The target is YeiE, a LysR family transcriptional regulator from Enterobacteriaceae.

Target sequence: MHITLRQLEVFAEVHKSGSTTQASQMLALSQSAVSAALTDLEGQLGVQLFDRVGKRLVVNEHGRLLYPRALALLERALEIEQLFRGDNGGDPSLRQQHHRQLYYAGDYCPLSS

Starting minibinder: PPLSPEELLEARRSRIRVDIAAYKFMDAKEAGSGRDEVIEEAKRKLSPDDMKAFLAEAEKILQ

Co-folded model of the target and the binder:
Amino acid sequence: MHITLRQLEVFAEVHKSGSTTQASQMLALSQSAVSAALTDLEGQLGVQLFDRVGKRLVVNEHGRLLYPRALALLERALEIEQLFRGDNGGDPSLRQQHHRQLYYAGDYCPLSS
Amino acid sequence: PPLSPEELLEARRSRIRVDIAAYKFMDAKEAGSGRDEVIEEAKRKLSPDDMKAFLAEAEKILQ
């Protein structure tokens, strides 16, 4: 298996934002890293996942088939990471408390230094 | 100080969790059933802040 979770996360973010530039900002990755991840993923799958519509990237039919599967794999990866963290009772609010200022109000803006 | 690597990683996880719930909600809306089940699952899985973000996305999907 040559596809990676990083490639799938990049794909999901570009789908959401419609832009490799915006996705790079949201993921705190360089734009070249985002573009390379998409090129590698498309090469591994043997298909293109986006069409350019005006100035936006819009998922095509292949991207629409991939998206729910990409999210399912990312969900399973998150479950694996949580399985061995030793969190007490699996209470998400405890983890949320020490990260609250990062995520509250629904806006995440990673001002990478 | 800049966000720690752990803080950045948790931010990305939070976004993924919200996106998963929003996709399931949109899929249930398109199917005409199952939205309540998506909401109940989200209540079990999401932090209070992630739940607020999910409900905001769900409201947009209904518009």

All structures and binding effects described here come from computation, not from measurement.

## Trial 1: R15L and K24A

What happens when the binder's first helix takes the mutations R15L and K24A?

The variant is expected to be a weaker binder than the parent sequence, here the starting design, which is kept. Binder R15 forms a salt bridge with target E13 and rests against target M26, while binder K24 pairs with target E75. Neither leucine nor alanine can pair with a glutamate, a plausible cause, but the variant cannot be placed reliably and the two effects cannot be separated.

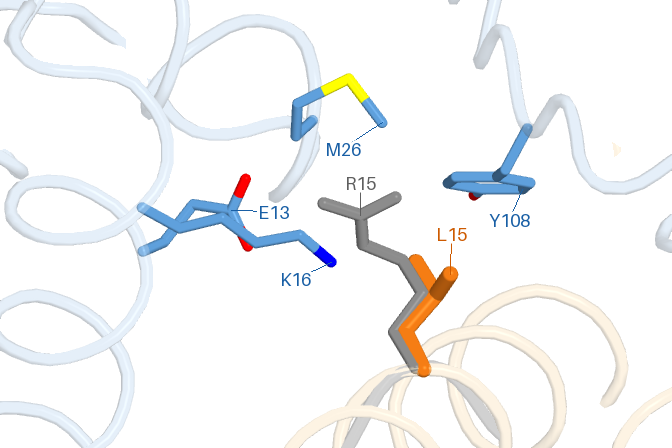
R15L overlaid on the parent's pose near target E13, K16, M26 and Y108, with the old side chain gray, the new one orange and target residues blue. Only one of the repeated predictions is pictured each time, with dashes for its possible hydrogen bonds; the text goes by what most predictions agree on, which may be fewer bonds.

## Trial 2: R17W

How does the binder respond to R17W in its first helix?

The mutation is computed to be favorable, and the variant becomes the parent sequence. Arginine only grazes target L78 and Q82, whereas tryptophan lies against both and against target E75. Its broad ring probably covers nonpolar surface that the flexible arginine leaves exposed. The binder also shifts, bringing its R12 against target L27 and its K45 near the like-charged target R76.

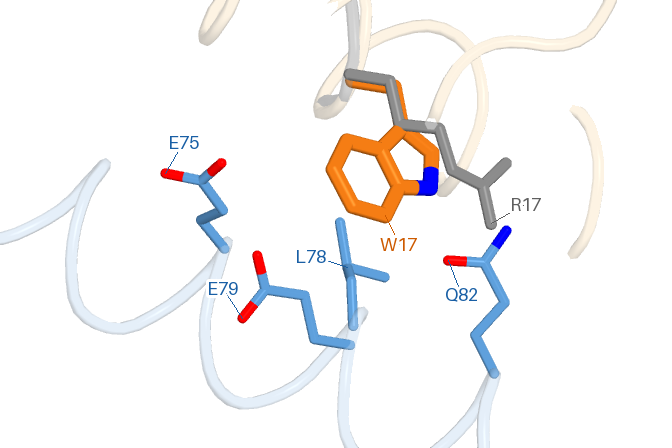
R17W with target E75, L78, E79 and Q82.

## Trial 3: W17K and Y23R

What if W17K and Y23R put positive charges in place of two aromatic rings?

A much weaker binder is expected, so the parent sequence stays. Lysine loses the tryptophan's contact with target E75 and only brushes target L78 and Q82. Further along the helix, binder Y23 sits against target Y67, P68 and L71, and arginine keeps only P68 and L71. Both sites probably prefer a ring to a charged chain, though either mutation could account for most of the loss.

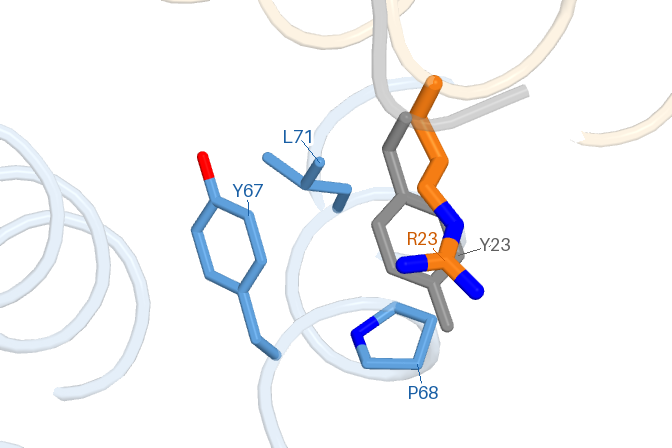
Y23R with target Y67, P68 and L71.

## Trial 4: K24Y

How does K24Y, a tyrosine in place of a lysine on the first helix, fare?

It is computed to be strongly unfavorable and is dropped. Binder K24 makes a salt bridge with target E75, although it also lies near the positive target R76. Tyrosine removes the charge and adds a rigid ring. With no dependable pose for the variant, the lost bridge is a likely explanation, but a poor fit of the ring cannot be excluded.

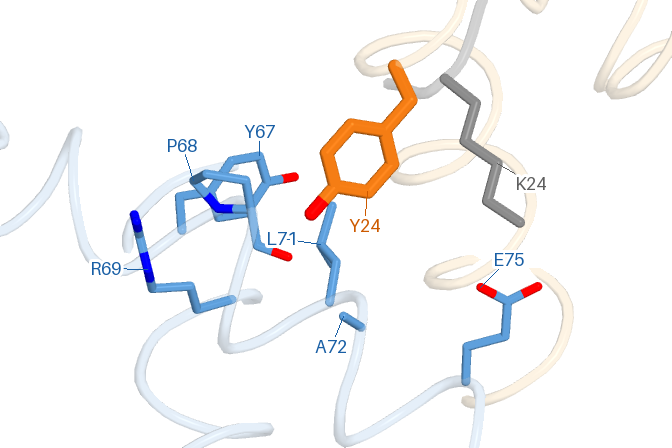
K24Y overlaid on the parent's pose, with target Y67, P68, R69, L71, A72 and E75.

## Trial 5: R13E and E41M

What comes of combining R13E in the first helix with E41M in the second?

Together they are expected to give a far weaker binder, and neither is kept. Binder R13 leans on target L78 and pairs with target E81, close to target R85. A glutamate there could repel E81. Methionine should relieve the repulsion between binder E41 and target E75, but any benefit is hidden in the combined result, and the variant's placement is too uncertain to show new contacts.

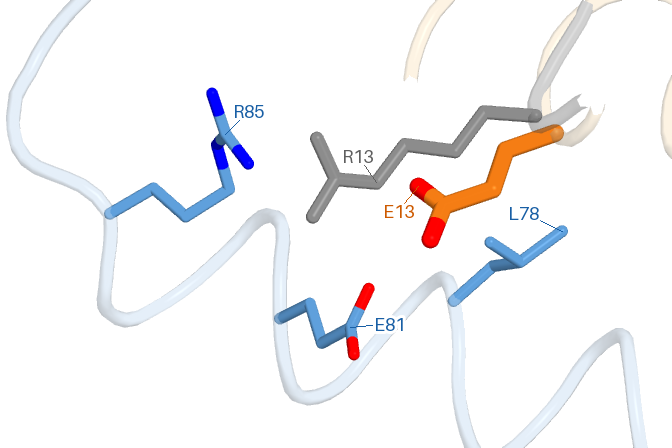
R13E overlaid on the parent's pose, with target L78, E81 and R85.

## Trial 6: R12A

What does trimming a first-helix arginine with R12A do?

The computed effect is strongly unfavorable, leaving the parent sequence unchanged. Binder R12 bridges to target E9 and touches target L27, while alanine makes no lasting contact. The binder moves, so that its R13 pairs with target E9 and its L55 meets target L111. These new contacts apparently do not replace what the long, charged side chain provides.

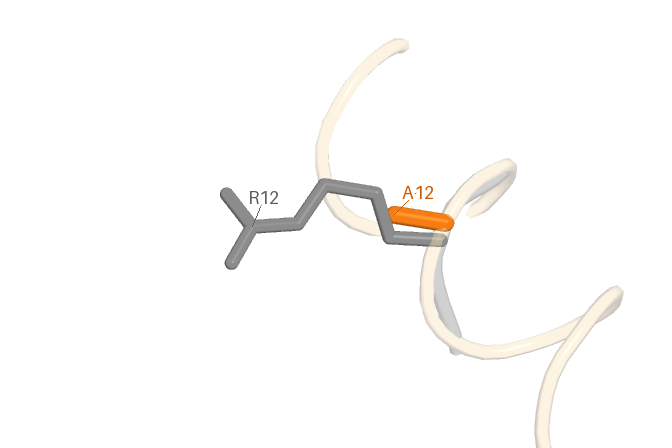
R12A with the old binder overlaid on the new pose, where no target residue is near enough to be drawn.

## Trial 7: R15V and E41K

How do R15V and the charge reversal E41K work out together?

The pair is computed to be unfavorable and is set aside. Valine still touches target M26 but gives up the arginine's salt bridge to target E13 and its hydrogen bond to the M26 backbone. Binder K41 escapes the repulsion from target E75 yet finds no stable partner. As the pose changes, binder R12 meets target L29 and loses its bridge to target E9. The missing bridges may explain the result, though neither mutation is tested alone.

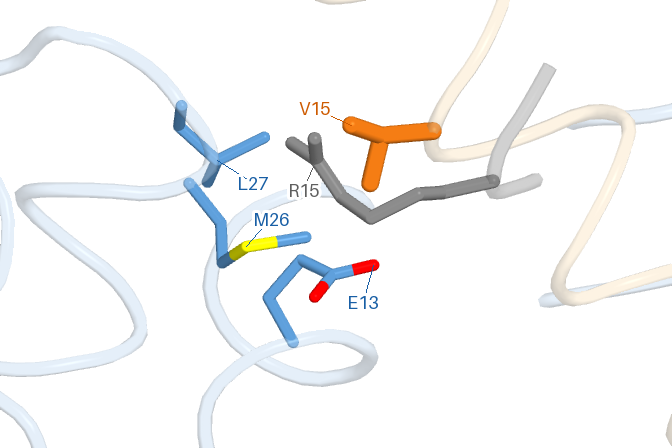
R15V with target E13, M26 and L27.

## Trial 8: I20F

What is the effect of I20F, a larger nonpolar residue in the first helix?

This variant is expected to bind far more weakly and is not kept. Phenylalanine retains the isoleucine's contacts with target L71 and E75 and adds target A72. The binder shifts, gaining contacts with target K16, L27 and E79, while its I16 leaves target E9. The contacts alone do not explain so large a loss, although the ring may disturb how the helix sits.

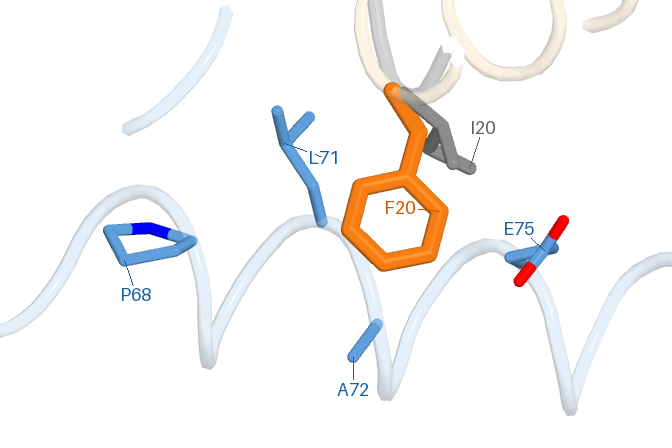
I20F with the old binder overlaid on the new pose, beside target P68, L71, A72 and E75.

## Trial 9: R13L

How does the binder take to R13L?

The mutation is computed to be highly unfavorable, and R13 stays. Leucine might suit target L78 and would avoid the like charge of target R85, but it cannot make the arginine's salt bridge to target E81. No trustworthy pose emerges. Along with the R13E variant, this suggests that pairing with E81 matters more than avoiding R85.

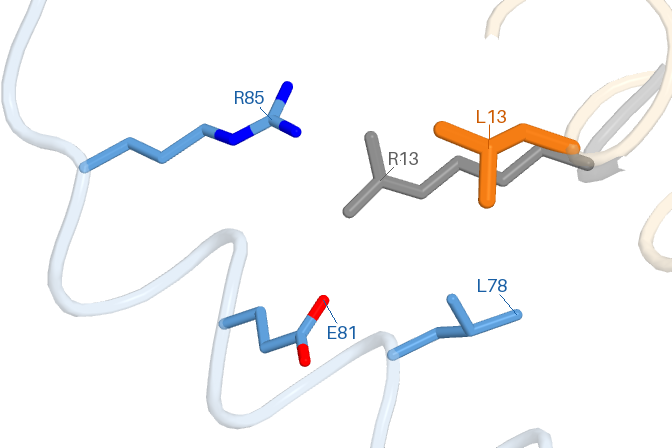
R13L with target L78, E81 and R85.

## Trial 10: K45G

What follows when K45G removes a side chain from the second helix?

A far weaker binder is expected, so the lysine is retained. Binder K45 forms salt bridges with target E75 and E79, despite the nearby target R76. Glycine offers no charge and also tends to destabilize helices. Either could matter, and the variant's pose is too uncertain to say which.

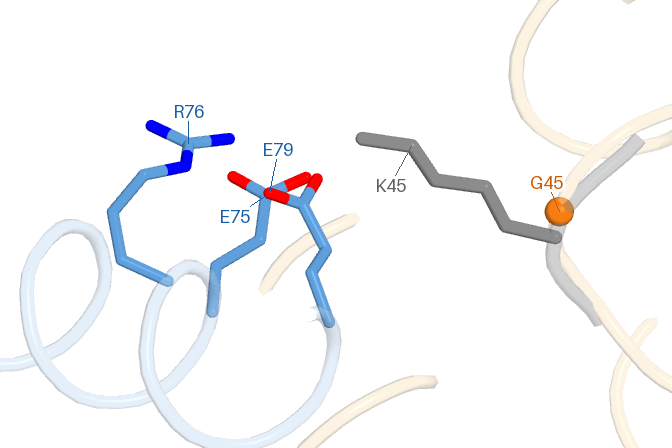
K45G overlaid on the parent's pose, with target E75, R76 and E79.

## Trial 11: R12E

What about reversing a charge with R12E?

The reversal is computed to be very unfavorable and is discarded. It puts a negative side chain where binder R12 pairs with target E9 and touches target L27, and the variant finds no well-defined placement. Repulsion may contribute, but since neutral alanine also fares much worse, losing the arginine is probably costly in itself.

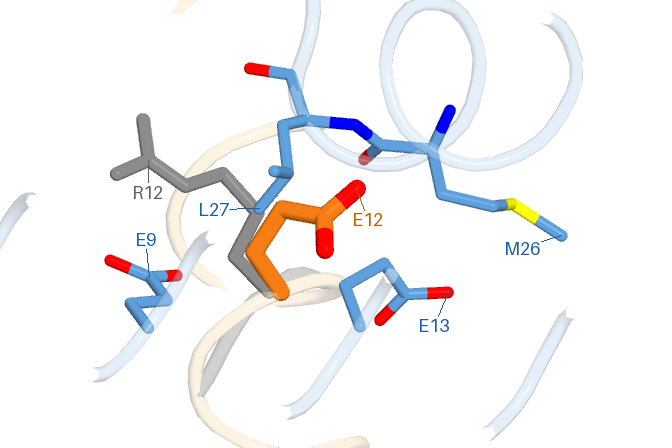
R12E overlaid on the parent's pose, with target E9, E13, M26 and L27.

## Trial 12: D19Q

What does D19Q, which removes a charge from the first helix, bring?

The variant is expected to be a stronger binder and takes over as the parent sequence. Binder D19 has a salt bridge with target K16 but sits close to the negative target E13. In a shifted pose, glutamine still lies against K16 and forms a hydrogen bond with target Y67. That bond and the relief from repulsion seem to outweigh the lost bridge.

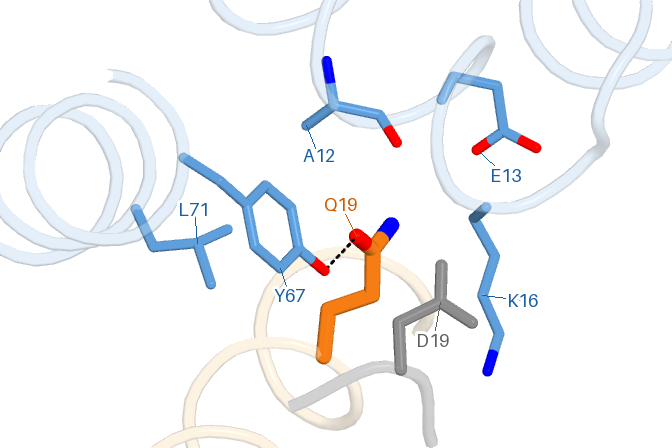
D19Q with target A12, E13, K16, Y67 and L71.

## Trial 13: R44M

How does R44M in the second helix compare?

It is computed to be about neutral, and the parent sequence stands. Neither arginine nor methionine holds a persistent contact with the target, which probably explains why the charge makes so little difference here.

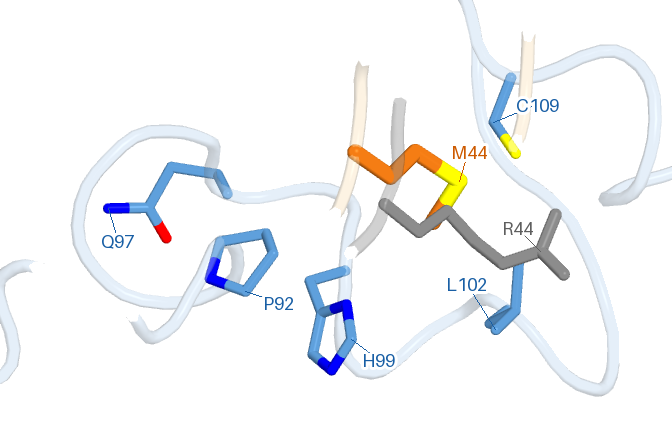
R44M with target P92, Q97, H99, L102 and C109.

## Trial 14: I16M and D27R

What results from pairing I16M with D27R, both in the first helix?

The combination is computed to be favorable, and both mutations enter the parent sequence. Methionine touches target E9, L74 and L78, just as isoleucine does, although the pose shifts. Binder position 27 has no regular contact before or after, so the contacts do not explain the gain. The flexible methionine may fit better, or the added positive charge may suit this glutamate-rich surface, but neither mutation can be credited alone.

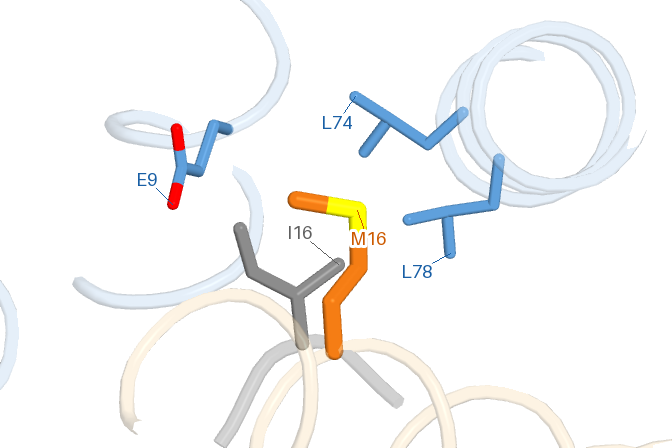
I16M with target E9, L74 and L78.

## Trial 15: W17I

What happens when W17I swaps the ring for a branched nonpolar side chain?

The expected result is a weaker binder, so tryptophan remains. Binder W17 covers target E75 and L78, whereas isoleucine hardly reaches L78. The shifted pose adds hydrogen bonds from binder R13 to target Q82 and from binder Q19 to the backbone of target A12, apparently without making up the difference. Being nonpolar seems insufficient here without the ring's reach.

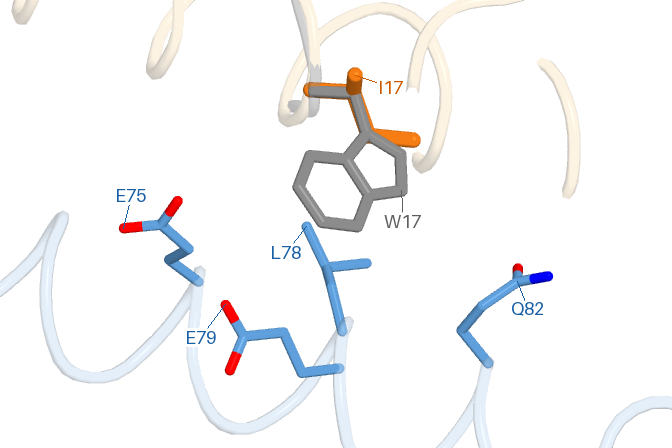
W17I with target E75, L78, E79 and Q82.

## Trial 16: P48T

What does P48T do in the third helix?

Predicted binding is essentially unchanged, and the mutation is not adopted. The pose moves, but neither proline nor threonine engages the target consistently, which fits a position outside the binding surface.

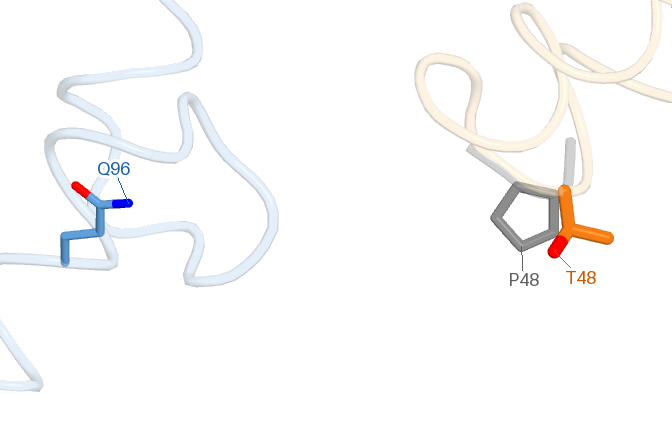
P48T with target Q96.

## Trial 17: W17V and S47A

How does the binder fare with W17V plus the loop mutation S47A?

These mutations are computed to be unfavorable, and the parent sequence is kept. Valine loses target E75 and only skims target L78, while binder position 47 makes no sustained contact either way. In the altered pose, binder Q19 bonds to the backbone of target A12, but salt bridges from binder E10 to target R85 and from binder R13 to target E81 disappear. The resemblance to W17I points toward the missing ring, though S47A may contribute.

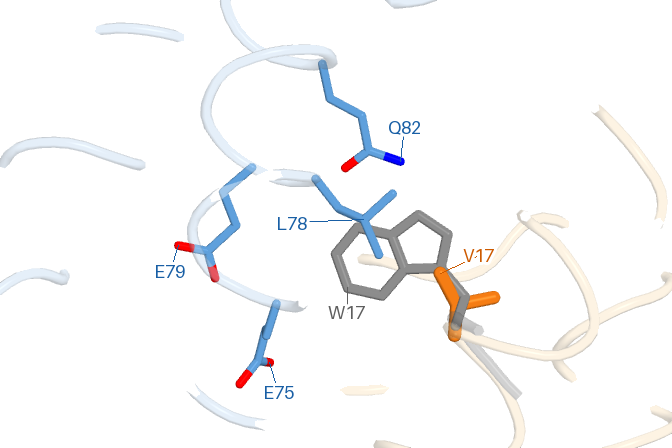
W17V with target E75, L78, E79 and Q82.

## The resulting design

Which design comes out best?

It is the one from trial 14, carrying I16M, R17W, D19Q and D27R. It is expected to be a much stronger binder than the starting design, and its interface is modelled with confidence.

Final sequence: PPLSPEELLEARRSRMWVQIAAYKFMRAKEAGSGRDEVIEEAKRKLSPDDMKAFLAEAEKILQ

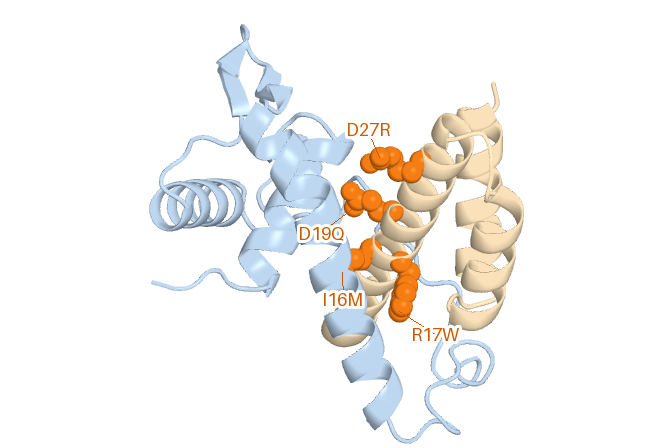
The whole final complex, with the target pale blue, the binder pale orange and side chains that differ from the start as orange spheres.

## What the target wants

What do the predictions favor in a binder for YeiE?

They favor a first helix with a nonpolar strip laid over target Y67, P68, L71, L74 and L78. On the binder, that means a large aromatic at 17, methionine or isoleucine at 16, and isoleucine rather than phenylalanine at 20. Y23 is probably worth keeping too, though it is never changed alone.

Around this strip, they favor long, positive binder side chains facing the target's glutamates: R12 with E9, R13 with E81, K24 with E75, and K45 with E75 and E79. Binder R15 pairs with target E13, but its value is seen only in combined mutations. At binder position 19, between opposite target charges, neutral glutamine is preferred to aspartate.

The changes to avoid, according to the predictions, are removing or reversing those positive charges, shrinking W17 and putting a bulky ring at 20. The substitutions tried at binder positions 44 and 48 make little difference.